# Designing an antibody Fv against ribosomal protein S16

The target is 30S ribosomal protein S16 from Streptococcus: MIKLKYLDSYKIERSLAFDNFDEFLLALSGCLTIPDNLKVVSLTYNGKEIPYDGVIGDLYRGMSGLDLAPYQD

The starting Fv, numbered sequentially along each chain, is: VH: EVQLVESGGGLVQPGGSLRLSCATSGYDDYILNIHWVRQAPGKGLEWVASIIVRNSKTNYNQRFKGRFTISLDKSKRTAYLQMNSLRAEDTAVYYCASERSGVFKYWGQGTLVTVSS VL: DIQMTQSPSSLSASVGDRVTITCRASQSIISYGYDVLHWYQQKPGKAPKVLISYADILESGVPSRFSGSGSGTDFTLTISSLQPEDFATYYCQHGKSPPTTFGQGTKVEIK

Predicted structure:
Amino acid sequence: MIKLKYLDSYKIERSLAFDNFDEFLLALSGCLTIPDNLKVVSLTYNGKEIPYDGVIGDLYRGMSGLDLAPYQD
Amino acid sequence: EVQLVESGGGLVQPGGSLRLSCATSGYDDYILNIHWVRQAPGKGLEWVASIIVRNSKTNYNQRFKGRFTISLDKSKRTAYLQMNSLRAEDTAVYYCASERSGVFKYWGQGTLVTVSS
Amino acid sequence: DIQMTQSPSSLSASVGDRVTITCRASQSIISYGYDVLHWYQQKPGKAPKVLISYADILESGVPSRFSGSGSGTDFTLTISSLQPEDFATYYCQHGKSPPTTFGQGTKVEIK
């Protein structure tokens, strides 16, 4: 379970969930229909935080090479 | 800078076939989905087909009744549009465009396909 | 499928005029809380260029005289003071889901 939190254009925190990392990467590859400049608040995989400081538009680059072993207990 | 360059357009007789190419460059690890959009002379924009780069899933405008096939060669960073059983009404400029999150941000200059006897 | 209808099909205007173009979607185009409605400018012999994304977000490098508004199904592109370089054809497009579609276009001509 991946949970993504971000701030929308009104600075309201919004949350999305994905069943697995492949669905998450697919959404980030251009299928998520929100502006690219929205700030990411947090990202968790199976309840463990993935460090990320940036915007929605840069997530794919940051996540596509991530070693998932630390997050798959 | 993302760049798209179409090629392969030309004159073809009705019932013929043509393969268009869309060479893409300038995107570092930034995934963009590829679409073909056409414009008949003096007419508006018409969406033709799309391919999702990550999983190669395709979508088509059903008006073309399976005559057109989009594909992607990731190693060459090139998308293709195979057009079969061409008709006079398929005469148009064919653009490839990159799409992210529903927005067509980058377009090629287009390639002209003329279907005429 | 979602149809996009623009109005008017064409208009004549002078430099300095305020121009308004409307676009209606046949059903709601909201996804993830955003109207996935985009506006494009196309000049003769050129590919389209995106002006406004998500109904009201001005794209980088686009003059501030362009603005967008609306939500749900009804959208408007406004040019506050028309300039010589703004004579072009304008299209709306929804990006909610395939098949994506364009409005028929609005040609803005010199009066």
């Amino acid at each position: 379970m991946i949970k993504l939190k971000y701030l929308d254009s009104y600075k309201i925190e919004r949350s999305l969930a994905f069943d697995n990392f492949d669905e998450f990467l697919l959404a980030l590859s251009g299928c998520l229909t929100i502006p690219d400049n929205l700030k990411v608040v947090s990202l968790t995989y199976n309840g463990k935080e993935i460090p990320y400081d940036g915007v929605i538009g840069d997530l794919y680059r940051g996540m596509s090479g991530l070693d998932l072993a630390p997050y798959q207990d | 800078e993302v760049q798209l360059v179409e090629s392969g357009g030309g004159l073809v007789q009705p019932g013929g076939s043509l393969r268009l190419s869309c060479a893409t460059s300038g995107y570092d690890d930034y995934i963009l989905n590829i679409h073909w959009v056409r414009q008949a002379p003096g007419k508006g924009l018409e969406w033709v087909a799309s391919i999702i780069v990550r999983n190669s899933k395709t979508n088509y405008n059903q008006r073309f009744k399976g005559r057109f096939t989009i594909s992607l060669d990731k190693s060459k960073r090139t998308a293709y549009l195979q057009m079969n059983s061409l008709r006079a009404e398929d005469t148009a400029v064919y653009y490839c465009a990159s799409e992210r999150s529903g927005v067509f941000k980058y377009w090629g200059q287009g390639t002209l396909v003329t279907v005429s006897s | 499928d979602i149809q996009m209808t623009q109005s008017p099909s064409s208009l004549s205007a002078s430099v300095g005029d305020r121009v308004t173009i409307t676009c209606r979607a046949s059903q709601s185009i909201i996804s993830y809380g955003y109207d996935v409605l985009h506006w494009y400018q196309q000049k003769p012999g050129k590919a389209p260029k995106v002006l406004i994304s998500y109904a009201d977000i001005l794209e980088s490098g686009v003059p501030s005289r362009f603005s967008g508004s609306g939500s749900g199904t009804d959208f408007t592109l406004t040019i506050s003071s028309l300039q010589p370089e703004d004579f072009a054809t304008y299209y709306c497009q929804h990006g909610k889901s395939p098949p994506t579609t364009f409005g028929q276009g609005t040609k803005v001509e010199i009066k």

All structures and binding outcomes here are computer predictions, not measurements.

## CDR-H1 and CDR-L1

Heavy-chain N33 grazes target S29 and G30, so what does N33R do? Computed binding holds steady. The arginine rests against target G30, and heavy-chain Y30 gains a hydrogen bond to target R61, apparently to no net benefit. The starting sequence remains the working design.

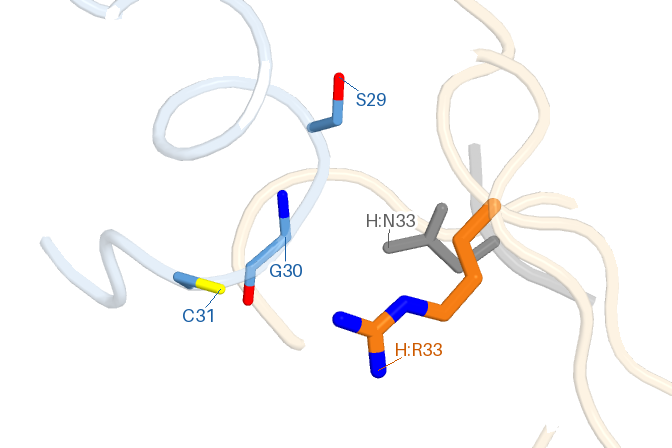
Heavy-chain N33R by target S29, G30 and C31, with the old side chain gray, the new one orange and the target blue. The close-ups each come from a single predicted structure, whose polar contacts are dashed; the text follows the consensus of the predictions, so the two can differ.

What follows from heavy-chain I31G, at a residue with no lasting target contact? The change is predicted to be tolerated but is not kept. Glycine only brushes target S29 and Y60, and the isoleucine was probably contributing little.

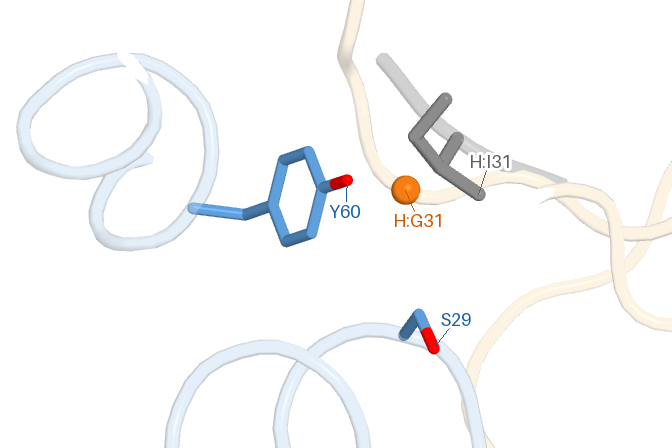
Heavy-chain I31G with target S29 and Y60.

Light-chain S31 hydrogen-bonds to target T33. How does S31N compare? The calculation has no real preference, so serine stays. Asparagine also bonds to T33, suggesting that either small polar side chain serves.

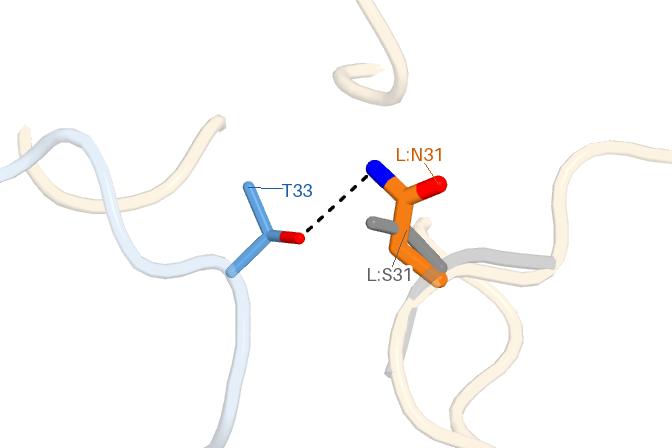
Light-chain S31N with target T33.

What about N33Y, at the heavy-chain asparagine skimming target S29 and G30? Computed binding goes down, and the change is dropped. The tyrosine presses against both residues. Since arginine was tolerated, the trouble may be the ring's rigidity rather than size alone.

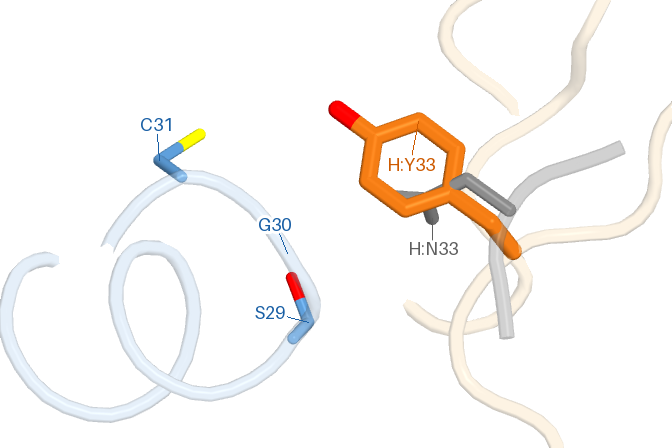
Heavy-chain N33Y with target S29, G30 and C31.

## The target loop from G30 to L38

In CDR-H3, heavy-chain R100 forms a salt bridge with target D36, while G102 lies lightly against target G30 and T33. What is the effect of R100V/G102A? The pair is disfavored and discarded. Valine touches D36 but cannot pair with its charge, alanine just reaches T33, and light-chain Y34 loses a hydrogen bond to target S9. The missing salt bridge is a plausible cause, though neither change is tested alone.

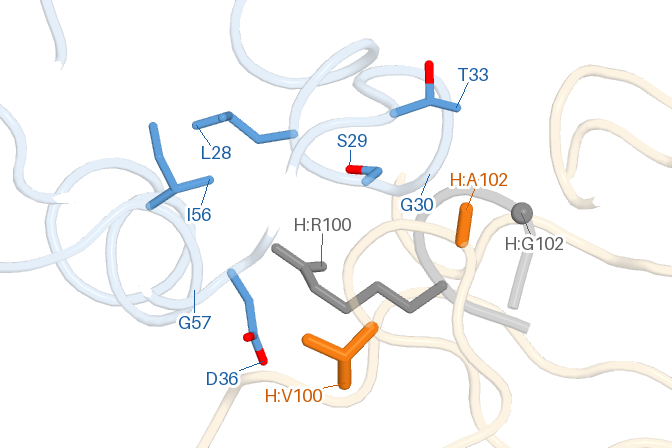
Heavy-chain R100V/G102A with target residues including G30, T33 and D36.

Heavy-chain I52 in CDR-H2 skims target L26, S29 and C31. Light-chain Y34 hydrogen-bonds to target S9 and covers I34, P35 and L38. How does heavy-chain I52V fare with light-chain Y34L? Computed binding falls sharply, and both are rejected. No reliable bound arrangement emerges. Losing the well-connected aromatic ring seems the likelier cause, but I52V may share the blame.

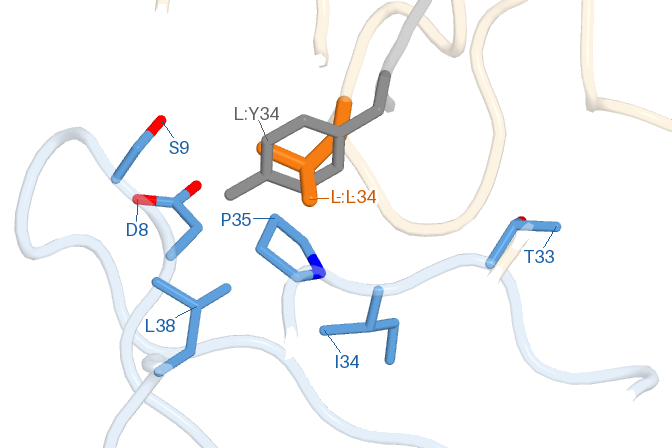
Light-chain Y34L with target residues including S9, I34, P35 and L38.

Light-chain Y54 in CDR-L2 lies across target T33, I34 and P35 and hydrogen-bonds to the I34 backbone. What does Y54L do? It is predicted to be severely damaging and is set aside. The Fv can no longer be placed with confidence. Leucine is hydrophobic but lacks both the flat face and the hydroxyl that probably suit this loop.

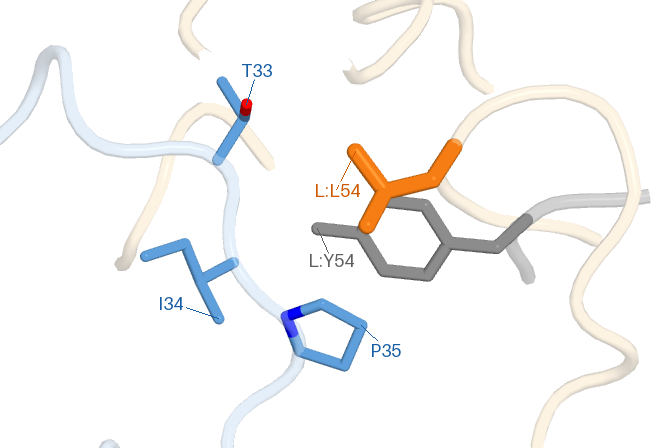
Light-chain Y54L with target T33, I34 and P35.

## CDR-H1 and the target helix bearing R61

Heavy-chain L32 has no persistent contact with the target. What happens with L32R? Computed binding goes up, and this becomes the working design. Arginine hydrogen-bonds to the backbones of target L28 and G57 and leans on S29 and Y60. Heavy-chain Y30 also gains a hydrogen bond to target R61, and heavy-chain R100 a salt bridge with target D58. The long side chain's reach to backbone carbonyls likely explains the gain.

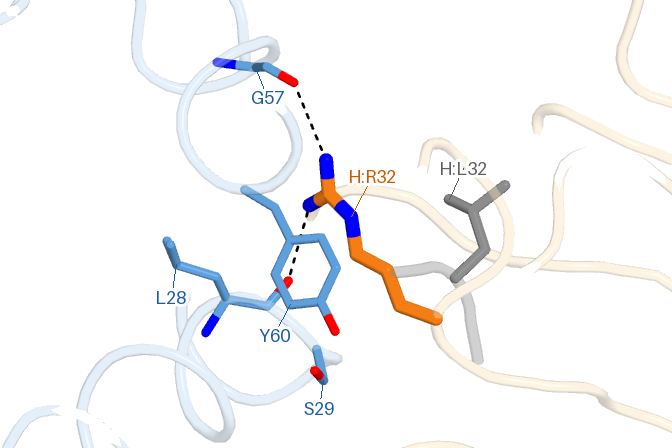
Heavy-chain L32R with target L28, S29, G57 and Y60, the old binder laid onto the new pose.

Heavy-chain Y30 now touches and hydrogen-bonds to target R61, and heavy-chain K105 forms a salt bridge with target D36. Where does Y30D/K105Y lead? The calculation favors the pair, and both join the working design. Aspartate makes a salt bridge with R61, tyrosine only grazes D36, and heavy-chain R100 loses its hydrogen bond to the target G57 backbone. The new charge pair may outweigh these losses, though the changes cannot be credited separately.

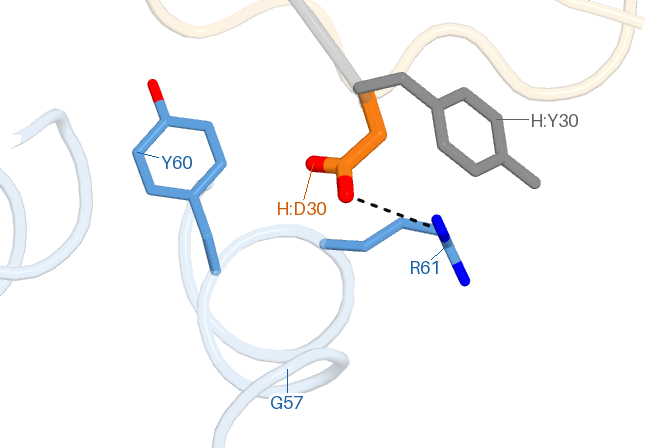
Heavy-chain Y30D with target G57, Y60 and R61.

Heavy-chain D28 also has a salt bridge with target R61, so what comes of D28G? Computed binding is essentially unchanged, and D28 stays. Glycine makes no lasting contact. Perhaps heavy-chain D30 is partner enough for R61.

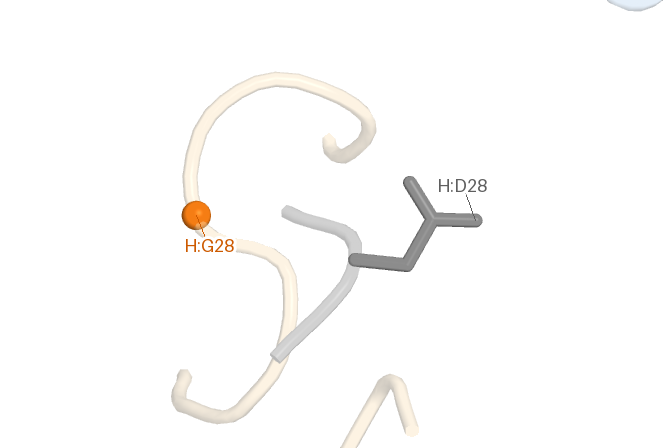
Heavy-chain D28G, the old binder laid onto the new pose, with no target residue near enough to draw.

## CDR-H3 and neighboring loops

Heavy-chain S101 hydrogen-bonds to target D36, and light-chain Y32 sits against target L16, L32 and I34. What does heavy-chain S101T do alongside light-chain Y32N? The pair is predicted to be tolerated, leaving the working design as it is. Threonine keeps the bond and nestles against D36, while asparagine touches only I34. Heavy-chain Y27 and Y105 gain contact with target R61 and D36, respectively, and light-chain Y34 loses its packing against target S9. These shifts may cancel.

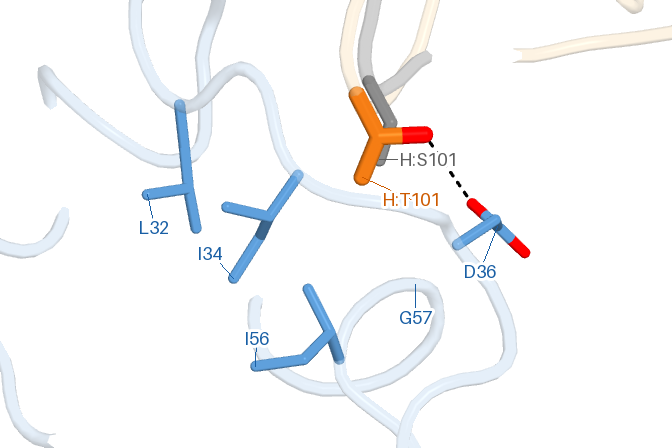
Heavy-chain S101T with target residues including I34 and D36.

What does G102S do at a heavy-chain glycine that now lacks steady target contact? Computed binding stays level, and the change is not adopted. Serine brushes target T33, and heavy-chain S101 gains a hydrogen bond to the target I34 backbone. There seems to be room for a small side chain.

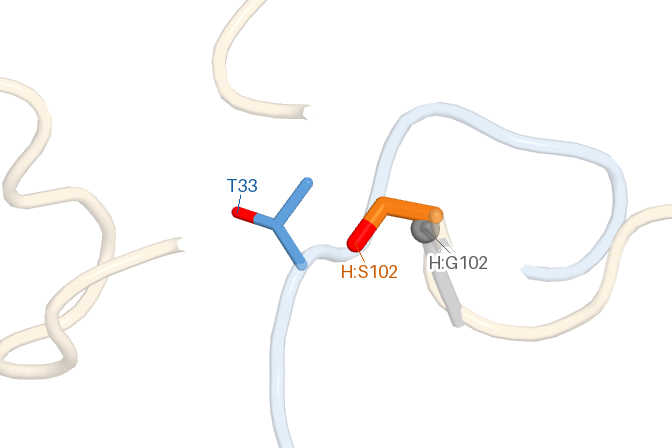
Heavy-chain G102S with target T33.

Heavy-chain R54 pairs with target D22 and rests on L25 and L26, while heavy-chain Y105 grazes target D36. Light-chain Y32 contacts target L16, L32 and I34, and light-chain Y34 bonds to target S9 and covers I34, P35 and L38. How does heavy-chain R54L/Y105R perform with light-chain Y32R/Y34F? The set is predicted to be damaging and is dropped.

Heavy-chain L54 keeps the leucine contacts but loses the salt bridge, R105 gains one with target D36, and heavy-chain R100 regains its bond to target G57. Light-chain R32 retains its neighbors and bonds to target T33, while F34 exchanges target S9 for D8. The lost polar contacts may matter, but no single change can be blamed.

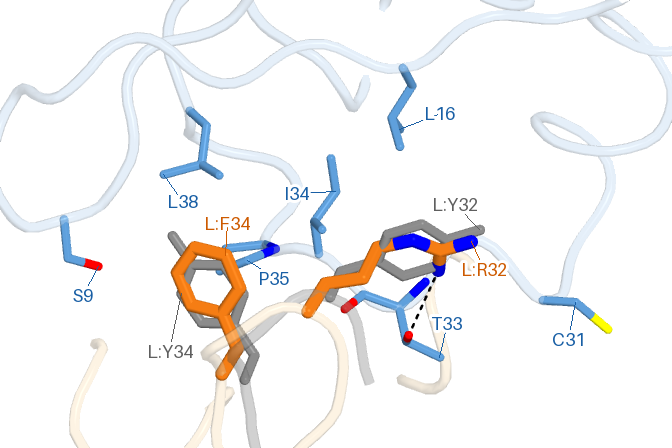
Light-chain Y32R/Y34F with target residues including S9, L16, T33 and P35.

Heavy-chain S101 bonds to target D36, so what does S101T do alone? The calculation is indifferent, and serine remains. Threonine bonds to both D36 and the target I34 backbone, and heavy-chain Y105 settles against D36. Heavy-chain D30 loses its salt bridge with target R61, possibly offsetting these gains.

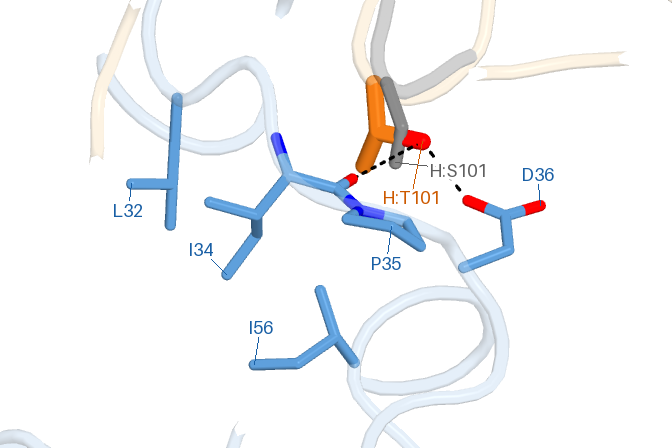
Heavy-chain S101T with target residues including I34, P35 and D36.

What results from Y54K, at the light-chain tyrosine spanning target T33 to P35 and bonding to the I34 backbone? Computed binding drops steeply, and tyrosine is retained. As with leucine, no trustworthy complex is obtained. Lysine can donate hydrogen bonds, so the results together suggest that the ring itself matters.

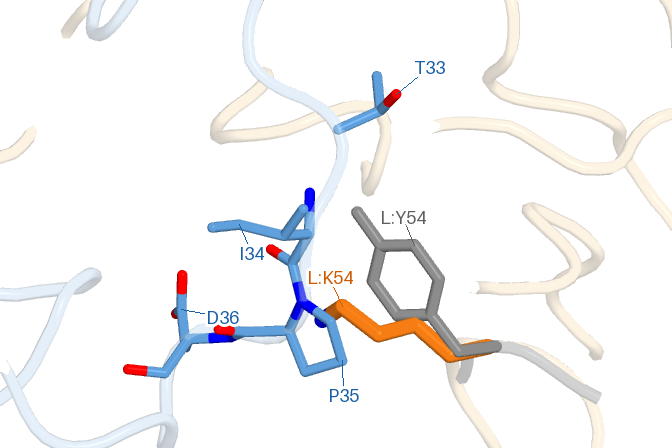
Light-chain Y54K with target T33, I34, P35 and D36, the variant laid onto the earlier design's pose.

Heavy-chain S101 bonds to target D36, and G102 has no steady partner. Light-chain Y32 meets target L16, L32 and I34, while light-chain Y34 engages target S9, I34, P35 and L38. What does heavy-chain S101T/G102S do with light-chain Y32N/Y34W? The combination is predicted to be advantageous and becomes the working design.

Light-chain W34 hydrogen-bonds to target Y6 and spreads over D8, R14, P35 and L38, while light-chain N32 touches target L16 and bonds to T33. Heavy-chain T101 holds target D36, and S102 makes a backbone-to-backbone hydrogen bond with target L32. Heavy-chain E99 gains contacts with target G30 and C31, and R100 bonds again to target G57. The other changes were neutral earlier, which points to tryptophan's broad ring, but Y34W is never isolated and they may act together.

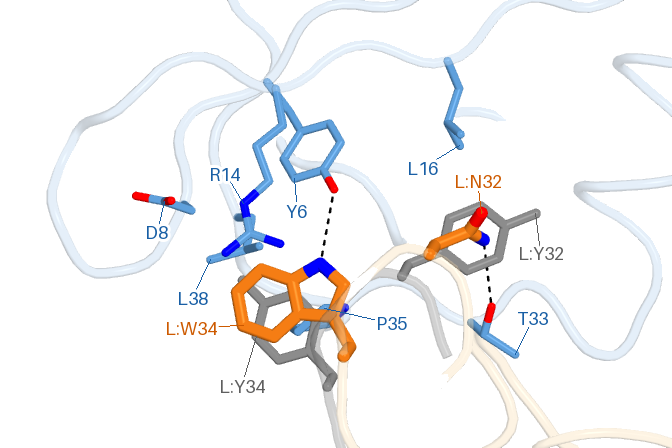
Light-chain Y32N/Y34W with target residues including Y6, D8, R14, L16 and T33.

## The whole interface

The best design carries heavy-chain Y30D/L32R/S101T/G102S/K105Y and light-chain Y32N/Y34W. Its computed binding is far above that of the start, with a confidently predicted interface.

Its sequence is: VH: EVQLVESGGGLVQPGGSLRLSCATSGYDDDIRNIHWVRQAPGKGLEWVASIIVRNSKTNYNQRFKGRFTISLDKSKRTAYLQMNSLRAEDTAVYYCASERTSVFYYWGQGTLVTVSS VL: DIQMTQSPSSLSASVGDRVTITCRASQSIISNGWDVLHWYQQKPGKAPKVLISYADILESGVPSRFSGSGSGTDFTLTISSLQPEDFATYYCQHGKSPPTTFGQGTKVEIK

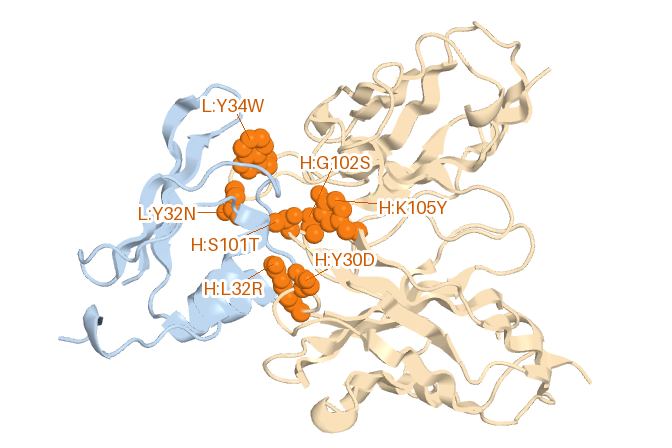
The final complex, with the target pale blue, the binder pale orange and side chains that differ from the start as orange spheres.

The predictions favor aromatic rings around target P35: tyrosine at light-chain 54 and, in the best combination, tryptophan at light-chain 34. They favor arginine at heavy-chain 32 to reach the target backbone at L28 and G57. With less direct evidence, they support heavy-chain R100 facing target D36 and D58, and heavy-chain D30 facing target R61. Small polar residues suit light-chain 31 and 32 and heavy-chain 101 and 102, along the target loop from L32 to D36.

They disfavor leucine or lysine at light-chain 54 and tyrosine at heavy-chain 33. Removing the ring at light-chain 34 or the charge at heavy-chain 54 or 100 also looks risky, although each was tried only alongside other changes.